# Changes to a nanobody against a Corynebacterium transcriptional regulator

The target was a transcriptional regulator from Corynebacterium, or possibly one domain of it.

Target sequence: MPFGLRKCYAIPGSLDELRGPFDGMILLPQSIHWAKKGGSTVDLSTPGGRSIAYGAALGEGTLEQVCAIVNRDHLLGDWVAIPKSIRMTALWESRFDELERTLTDQQCAYYASFPNEF

Starting nanobody, numbered sequentially along the chain: QVQLQESGGGLVQAGGSLTLSCAVSGLTVSTYDMGWFRQAPGKEREFVAAISSKVDLLYYTDSVKGRFTISRDNAKNTVFLQMNSLKPEDTAVYYCAAGDRLFTGSRRGIDSVDYWGQGTQVTVSS

Backbone model:
Amino acid sequence: MPFGLRKCYAIPGSLDELRGPFDGMILLPQSIHWAKKGGSTVDLSTPGGRSIAYGAALGEGTLEQVCAIVNRDHLLGDWVAIPKSIRMTALWESRFDELERTLTDQQCAYYASFPNEF
Amino acid sequence: QVQLQESGGGLVQAGGSLTLSCAVSGLTVSTYDMGWFRQAPGKEREFVAAISSKVDLLYYTDSVKGRFTISRDNAKNTVFLQMNSLKPEDTAVYYCAAGDRLFTGSRRGIDSVDYWGQGTQVTVSS
């Protein structure tokens, strides 16, 4: 089984757990972003900053980091534009009907079928 | 009884530095979002910086990016704001705050503050 299908992602039980800031600056830790020593500061008031922060958090973050970085309303609006793997996309779209669907039912069934234990 | 006690304010020349401290009793600083707000004369109180509970994510308002650093010492139950490269525009009363999700919404967390300190004056002269 390919490594990309074995990677595990932190996913909240409810989108209401996503209580990250609506705007402002956040310092992303090196553990979830390739940034220089001391982290990378991004602007959550812009789509570009949110794309960086949300991509990093959803792809690499712990559940607590995801819930502290990602804002629910912005996630719903930004969903299609956020850089994300097809497996991460399938896991989230299969779980949350509120997200704009970008995968077919067959793709979601296949990519979400692999264990996601984190 | 929860008490947030700020110290470290004062008069400083532009370009100078100050470190604010917030000694906390009645709650554990690692379990709350801790932050700093400021209020200049005739202005609304505004968010400056915060550190999230549990995961130590750091948040800053645009005007202090790269100049201010928030930190937390859990053993001393104390929060700090290191302020470098101070400008006259930083002149304000600085308030320590504790709450849940200080960054939620466009209000920059002010509605989420459960406890305020009494404030410490920072004055930056030319």
């Amino acid at each position: 089984m390919p490594f990309g299908l074995r990677k595990c992602y932190a996913i909240p039980g409810s989108l209401d757990e996503l209580r990250g800031p609506f705007d402002g600056m956040i310092l992303l830790p090196q553990s979830i972003h390739w940034a220089k020593k001391g982290g990378s500061t991004v602007d959550l008031s812009t789509p570009g900053g949110r794309s960086i922060a949300y991509g990093a958090a959803l792809g690499e973050g712990t559940l607590e980091q995801v819930c502290a970085i990602v804002n629910r309303d912005h996630l719903l609006g930004d969903w299609v534009a956020i850089p994300k793997s097809i497996r991460m996309t399938a896991l989230w779209e299969s779980r949350f009907d509120e997200l704009e669907r970008t995968l077919t039912d067959q793709q979601c069934a296949y990519y979400a079928s692999f264990p996601n234990e984190f | 009884q929860v008490q947030l006690q700020e110290s470290g304010g004062g008069l400083v020349q532009a370009g100078g530095s100050l470190t604010l401290s917030c000694a906390v009793s009645g709650l554990t600083v690692s379990t709350y979002d801790m932050g700093w707000f400021r209020q200049a004369p005739g202005k609304e109180r505004e968010f400056v910086a915060a550190i999230s509970s549990k995961v130590d994510l750091l948040y800053y308002t645009d005007s202090v990016k790269g100049r201010f650093t928030i930190s937390r010492d859990n053993a001393k139950n104390t929060v700090f704001l290191q302020m470098n490269s101070l400008k006259p525009e930083d002149t304000a009363v600085y308030y320590c705050a504790a709450g849940d999700r200080l960054f939620t919404g466009s209000r920059r967390g002010i509605d989420s503050v459960d406890y305020w300190g009494q404030g410490t004056q920072v004055t930056v002269s030319s």

All structures and binding outcomes described here were computed, and none was measured.

1. The first variant made the binder changes p.Leu57Asp, p.Thr104Val and p.Gly105Asn. Leu57 in CDR2 had rested against target Pro29, Ala68 and Ile69; in CDR3, Thr104 had no lasting contact and Gly105 grazed target Asp23. Predicted affinity was lower, so the starting design remained the running best. The variant could not be placed reliably, perhaps because a carboxylate suited leucine's nonpolar patch poorly.

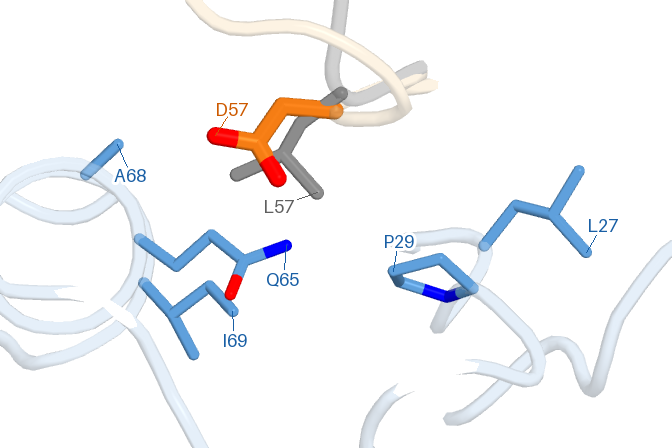
Binder p.Leu57Asp overlaid on the earlier pose, with the old side chain gray, the new one orange, and target residues including Pro29, Ala68 and Ile69 blue. Here and below, any dashes link polar atoms that lie close in one sampled model; some don't hold up in repeat predictions, and the text doesn't count them.

2. Next came p.Lys54Phe, p.Tyr59Met and p.Ser106Arg. Lys54 had leaned on target Glu64, and Ser106 had brushed target Asp23. Tyr59 had contacted target Pro21 and Ile26 while hydrogen-bonding to the target's Ala68 backbone. The set was predicted to impair binding and was dropped. No dependable pose emerged to show which change was responsible.

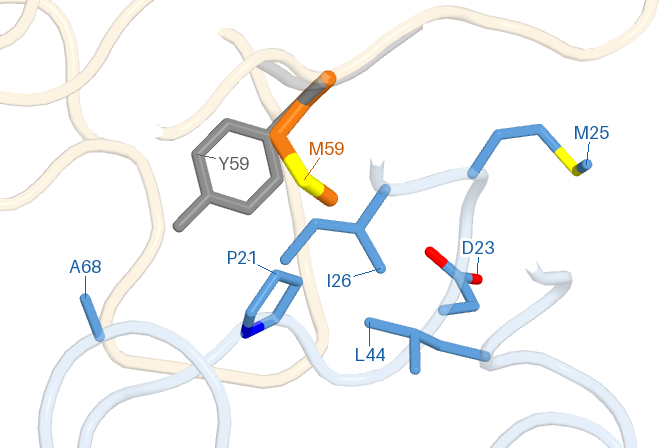
Binder p.Tyr59Met on the earlier pose, with target Pro21, Ile26 and Ala68.

3. This variant combined p.Val55Asn, p.Gly105Phe and p.Arg108Met. Val55 had sat against Glu64 and Gln65 on a target helix, Gly105 had skimmed target Asp23, and Arg108 had no regular partner. The combination was predicted to be deleterious and was not kept. Its placement was uncertain, though a polar amide may have replaced valine's compact hydrocarbon surface poorly.

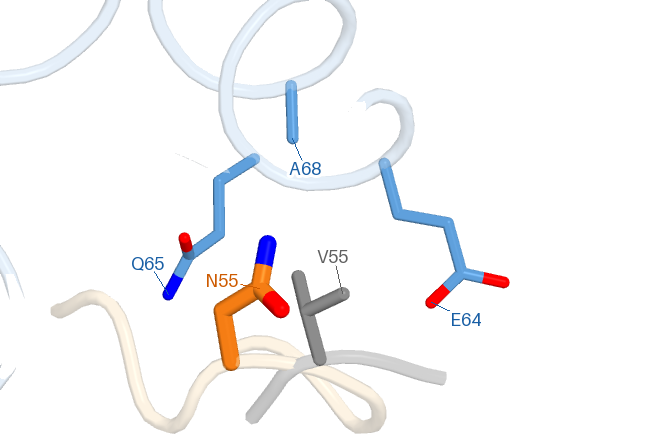
Binder p.Val55Asn beside target Glu64, Gln65 and Ala68.

4. The changes were p.Leu58Ile, p.Gly105Trp and p.Ser106Asn. Leu58 had met Leu27, on a target strand, through both side-chain contact and a backbone hydrogen bond; Gly105 and Ser106 had only grazed target Asp23. Predicted affinity was much higher, and this became the running best. Ile58 preserved leucine's interactions, Trp105 lay against target Arg19, and Asn106 had no stable contact. Binder Val55 gained contact with target Ala68 and a backbone hydrogen bond to target Gln65, while binder Arg101 left target Arg19. Plausible contributors were the indole's broad surface, reduced repulsion between arginines, and isoleucine's preference for an extended backbone.

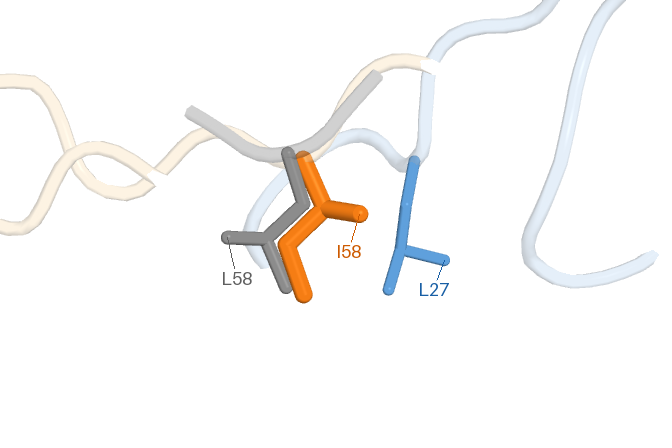
Binder p.Leu58Ile beside target Leu27.

5. On that background came p.Tyr59Val and p.Thr104Ser. Tyr59 had touched target Pro21 and Ile26 and bonded to the target's Ala68 backbone, while Thr104 skimmed the target loop from Arg19 to Pro21. The pair was predicted to improve binding and was carried forward. Val59 kept the nonpolar contacts without the hydrogen bond. Ser104 paired its backbone with that of target Phe22, and binder Arg101 bonded to the target's Arg19 backbone. A firmer hold on this loop may have outweighed the lost bond.

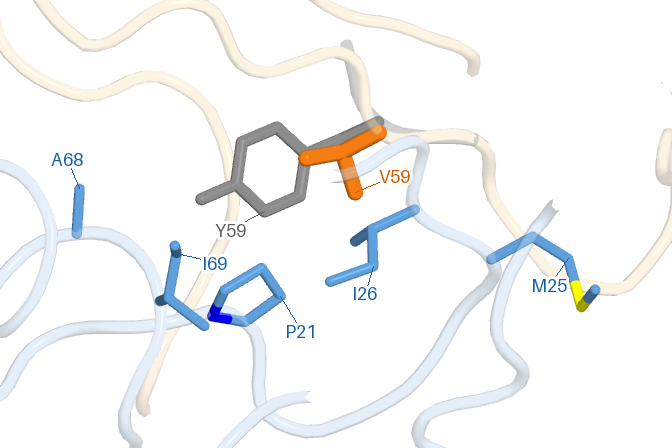
Binder p.Tyr59Val with target Pro21, Ile26 and Ala68.

6. The reversions p.Val59Tyr and p.Ser104Thr were joined by p.Trp105Asp. Val59 had contacted target Pro21 and Ile26, and Ser104 the target's Phe22 backbone. Trp105 had rested on target Arg19, its backbone bonding to target Asn71. The set was predicted to be roughly neutral, leaving the running best unchanged. Tyr59 met target Pro21 and Met25, and Thr104 lacked serine's bond. Asp105 lay against target Arg19 and paired with its backbone, so gains and losses may have cancelled.

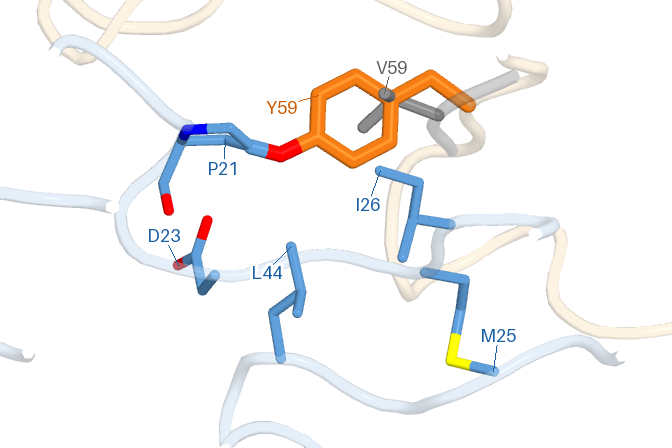
Binder p.Val59Tyr with target Pro21, Met25 and Ile26.

7. This variant carried p.Val55Tyr, p.Ile58Val and p.Arg107Ser. Val55 had fitted against target Glu64, Gln65 and Ala68, Ile58 against target Leu27, and Arg107 against target Phe22. The changes were predicted to destabilize the complex severely and were discarded. Without a trustworthy pose, crowding of the helix by tyrosine and loss of contact through the shorter side chains remained conjectures.

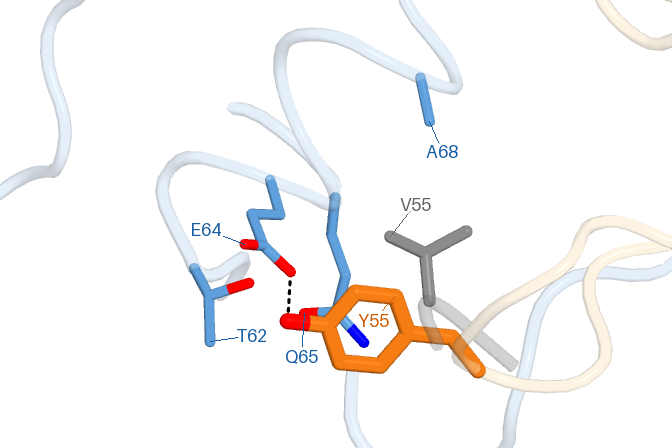
Binder p.Val55Tyr beside target Glu64, Gln65 and Ala68.

8. With p.Asp56Leu, p.Phe103Tyr and p.Trp105Leu, both CDR2 and CDR3 changed. Asp56 had touched target Pro29, Phe103 target Gly20 and Pro21, and Trp105 target Arg19 and Asn71. Predicted affinity was much lower, and the running best stood. Leu56, Tyr103 and Leu105 still reached target Pro29, Pro21 and Arg19, respectively. Hydrogen bonds to target Asn71 and from binder Arg101 to target Arg19 disappeared, which probably explained only part of so large a drop.

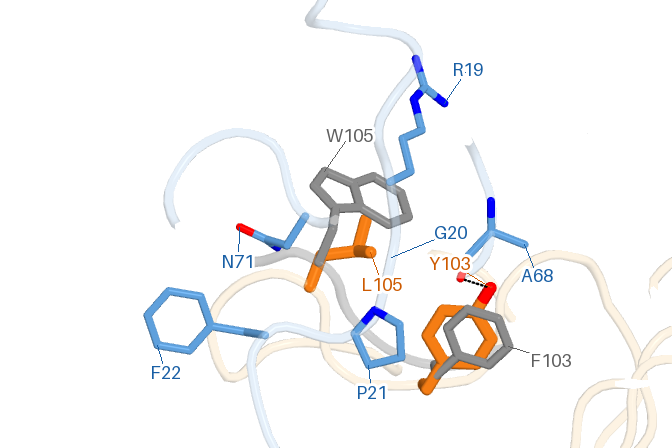
Binder p.Trp105Leu and p.Phe103Tyr with target Arg19, Pro21 and Asn71.

9. Next were p.Asp56Ser, p.Leu57Ile and p.Phe103Leu. Asp56 had met target Pro29, Leu57 target Ile26, Ala68 and Ile69, and Phe103 target Gly20 and Pro21. The variant was predicted to impair binding and was set aside. Ser56 and Ile57 retained those contacts, but Leu103 only brushed the loop, and binder Arg101 and Trp105 lost their hold on target Arg19. Removing the aromatic ring may have loosened this stretch of CDR3.

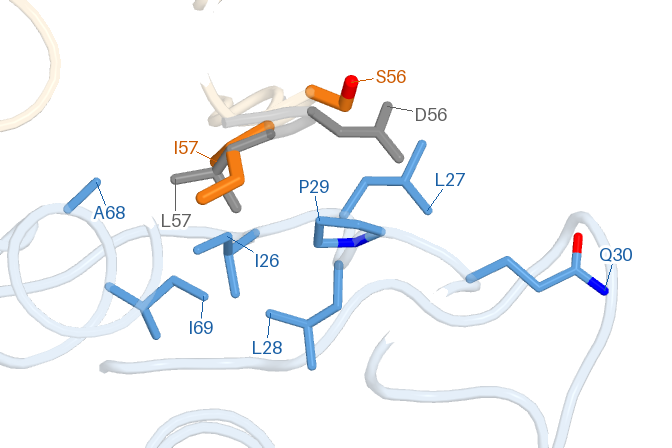
Binder p.Leu57Ile and p.Asp56Ser with target Ile26, Pro29, Ala68 and Ile69.

10. The changes p.Ile58Leu, p.Val59Tyr and p.Trp105Gly restored starting residues. Ile58 had engaged target Leu27, Val59 target Pro21 and Ile26, and Trp105 target Arg19 and Asn71. These reversions were predicted to be deleterious together and were not adopted. Leu58 kept the strand pairing, Tyr59 bonded to the target's Ala68 backbone, and Gly105 to its Arg19 backbone. The contacts gave no clear explanation, although exchanging an indole for flexible glycine may have carried a cost.

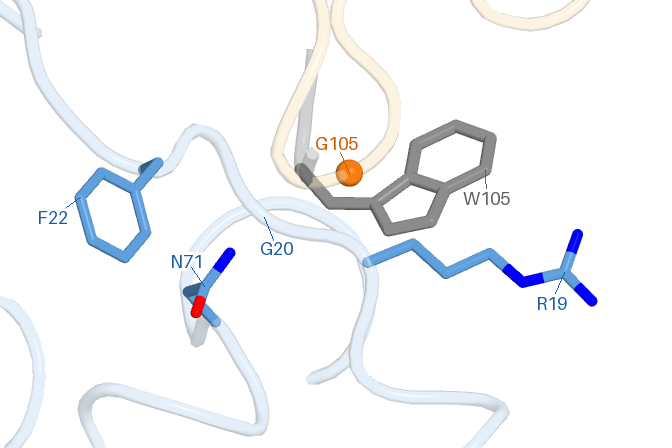
Binder p.Trp105Gly with target Arg19, Phe22 and Asn71.

11. This variant paired p.Ile58Trp with p.Phe103Met. Ile58 had lain along target Leu27, and Phe103 against target Gly20 and Pro21. The pair was predicted to impair binding strongly and was dropped. Trp58 maintained the strand interactions, but Met103 scarcely reached the loop. Binder Val55, Asp62 and Arg101 lost interactions with target Ala68, Ser45 and Arg19, respectively, suggesting a disturbance across the interface.

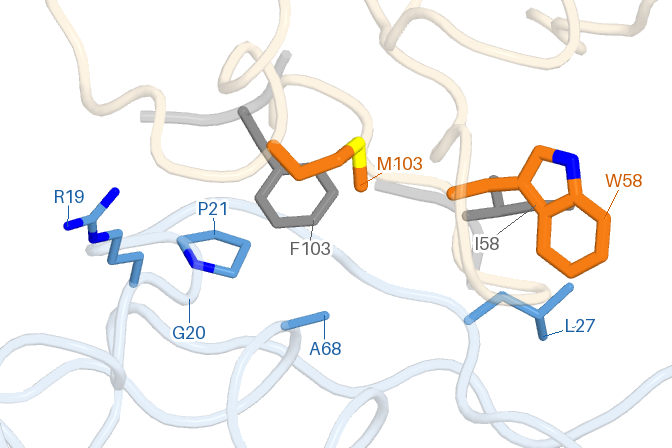
Binder p.Ile58Trp and p.Phe103Met with target Gly20, Pro21 and Leu27.

12. The changes here were p.Val55Leu, p.Phe103Tyr and p.Arg107Leu. Val55 had contacted target Glu64, Gln65 and Ala68, Phe103 target Gly20 and Pro21, and Arg107 target Phe22. Predicted affinity was lower, so none was retained. Leu55 reached only target Glu64, Tyr103 made glancing contacts, and Leu107 had no consistent partner. Poorer packing apparently outweighed a new salt bridge between binder Lys65 and target Asp43.

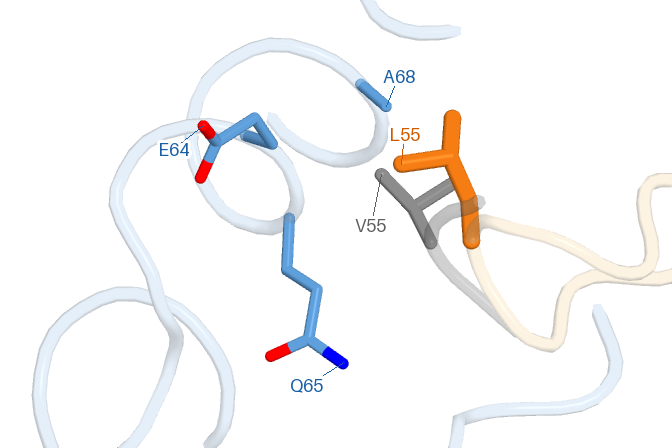
Binder p.Val55Leu beside target Glu64, Gln65 and Ala68.

13. Here p.Val59Tyr and p.Trp105Asp came with p.Gly109Ala. Val59 had touched target Pro21 and Ile26, Trp105 had engaged target Arg19 and Asn71, and Gly109 had no persistent contact. The set was predicted to stabilize the complex and gave the new running best. Tyr59 added contact with target Gly24 and bonded to the target's Asp23 backbone. Asp105 hydrogen-bonded to target Asn71 and paired backbones with target Arg19, while binder Asn106 bonded to the target backbone at Phe22 and Asp23. Ala109 found no partner but may have stiffened CDR3. Variant 6 differed at both 104 and 109, so alanine's role was not isolated.

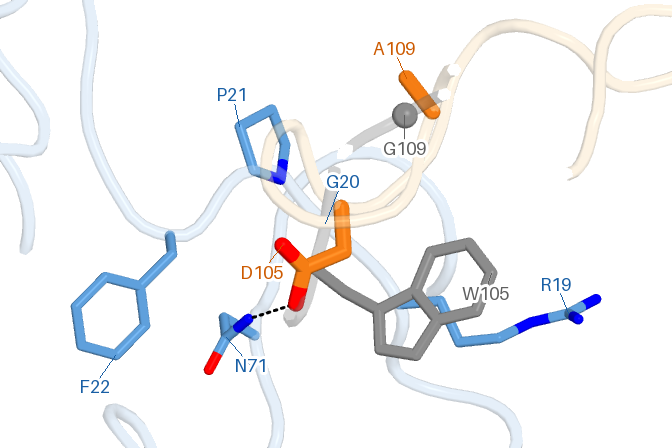
Binder p.Trp105Asp and p.Gly109Ala with target Arg19, Phe22 and Asn71.

14. The changes p.Asp56Ser, p.Leu57Lys and p.Tyr59Gln all fell in CDR2. Asp56 had touched target Pro29, Leu57 target Leu28, Ala68 and Ile69, and Tyr59 target Pro21, Asp23, Gly24 and Ile26. They were predicted to be highly deleterious as a group and were discarded. No reliable pose was found. As in variant 1, a charge facing leucine's hydrophobic patch was a likely liability.

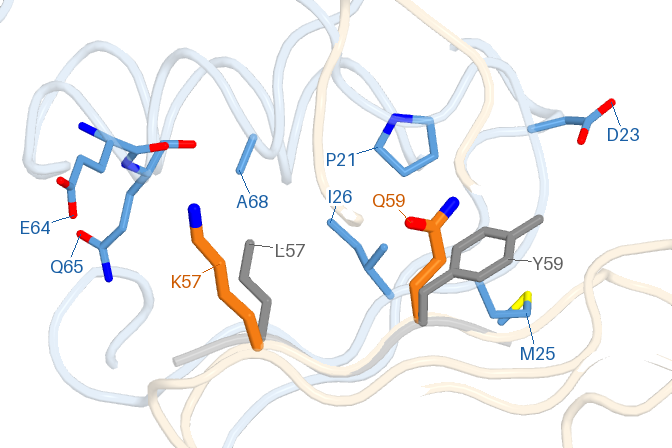
Binder p.Leu57Lys and p.Tyr59Gln on the earlier pose, with target Pro21, Ile26 and Ala68.

15. This variant introduced p.Ser52Tyr, p.Ser104Thr and p.Asp111Glu. Ser52 and Asp111 had no regular target partners, and Ser104 by now only skimmed target Arg19 to Pro21. The combination was predicted to be beneficial and became the running best. Tyr52 and Glu111 likewise lacked partners, but Thr104 rested on target Ala68 and hydrogen-bonded to the target backbone at Arg19 and Ala68. Binder Arg101 exchanged its proximity to target Arg19 for a salt bridge with target Glu64. Bridging loop and helix, with better charge pairing, probably helped, though threonine's value seemed to depend on context, given variants 5 and 6.

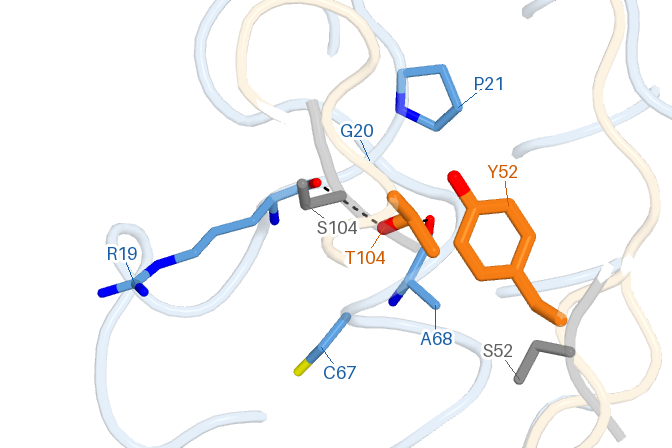
Binder p.Ser104Thr and p.Ser52Tyr with target Arg19, Pro21 and Ala68.

16. Then came p.Ile58Asn, p.Thr104Tyr and p.Asp105Gly. Ile58 had paired with target Leu27, Thr104 had bridged target Arg19 and Ala68, and Asp105 had bonded to the target's Arg19 backbone. Predicted affinity was far lower, and the running best was retained. The pose was unresolved, but asparagine may have weakened the nonpolar strand contact, and tyrosine was probably too large to reproduce threonine's bridge.

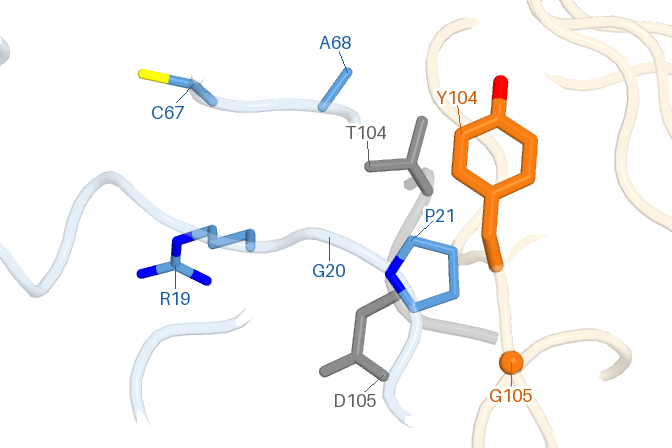
Binder p.Thr104Tyr and p.Asp105Gly with target Arg19, Gly20 and Ala68.

17. The pair p.Val55Asp and p.Ile58Met followed. Val55 had nestled against target Glu64, Gln65 and Ala68, and Ile58 against target Leu27. The changes were predicted to destabilize the complex greatly and were not kept. Although the variant had no credible placement, aspartate might have been repelled by target Glu64, and flexible methionine might have supported the strand pairing less well.

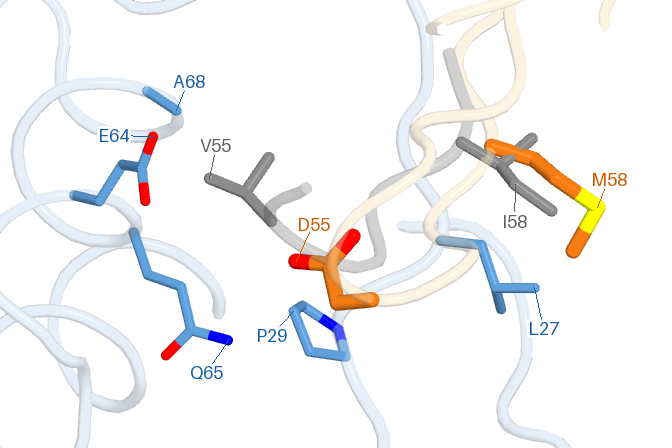
Binder p.Val55Asp and p.Ile58Met on the earlier pose, with target Leu27, Glu64 and Gln65.

18. This variant combined p.Asp56Phe, p.Tyr59His and p.Asp105Lys. Asp56 had contacted target Pro29, Tyr59 target Pro21, Asp23 and Gly24, and Asp105 the target's Arg19 backbone. It was predicted to impair binding severely and was rejected. His59 kept tyrosine's contacts, but Phe56 only grazed target Pro29, and Lys105 lost the backbone bond and sat near target Arg72. Binder Arg101 lost its salt bridge, and binder Thr104 its bond to target Arg19. Repulsion at the lysine may have unsettled CDR3.

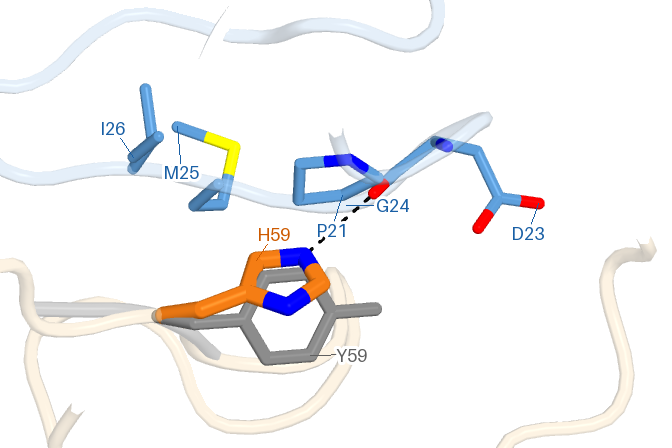
Binder p.Tyr59His with target Pro21, Asp23, Gly24 and Met25.

The best design overall was variant 15, with a confidently modelled interface and much higher predicted affinity than the start. Its net changes were p.Ser52Tyr, p.Leu58Ile, p.Gly105Asp, p.Ser106Asn, p.Gly109Ala and p.Asp111Glu.

Final sequence: QVQLQESGGGLVQAGGSLTLSCAVSGLTVSTYDMGWFRQAPGKEREFVAAIYSKVDLIYYTDSVKGRFTISRDNAKNTVFLQMNSLKPEDTAVYYCAAGDRLFTDNRRAIESVDYWGQGTQVTVSS

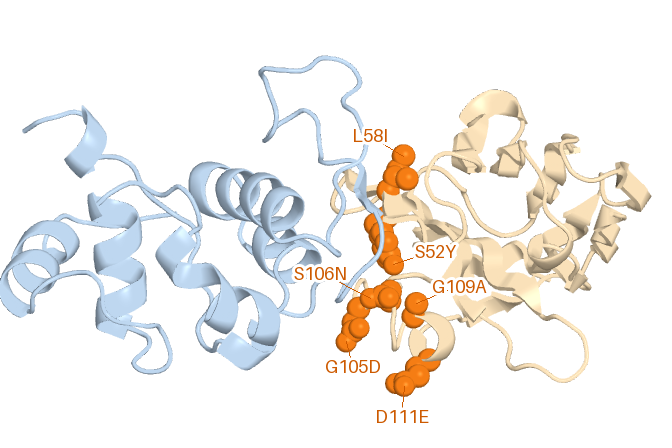
The whole final complex, with the target pale blue, the binder pale orange, and side chains that differ from the start as orange spheres.

Because changes always came in groups, the preferences at single positions remained inferences. The predictions favored backbone pairing of binder Ile58 and Tyr60 with target Leu27 and Met25, flanked by modestly sized hydrophobic side chains: binder Val55 on the helix and binder Leu57 against target Ile26 and Ile69. They also favored keeping binder Asp56 beside target Pro29, and tyrosine or valine at binder position 59 against target Pro21.

In CDR3, the predictions favored short polar side chains and hydrogen bonds to the target backbone. Binder Thr104, Asp105 and Asn106 followed the target loop from Arg19 to Asp23, with binder Arg107 resting on target Phe22. Salt bridges joined binder Arg101 to target Glu64 and binder framework Lys65 to target Asp43. The predictions argued against charge at binder position 57, larger or polar residues at 55, replacing isoleucine at 58, a bulky ring at 104 and lysine at 105. Every variant that replaced binder Phe103 also had lower predicted affinity, although that residue was not part of the final interface.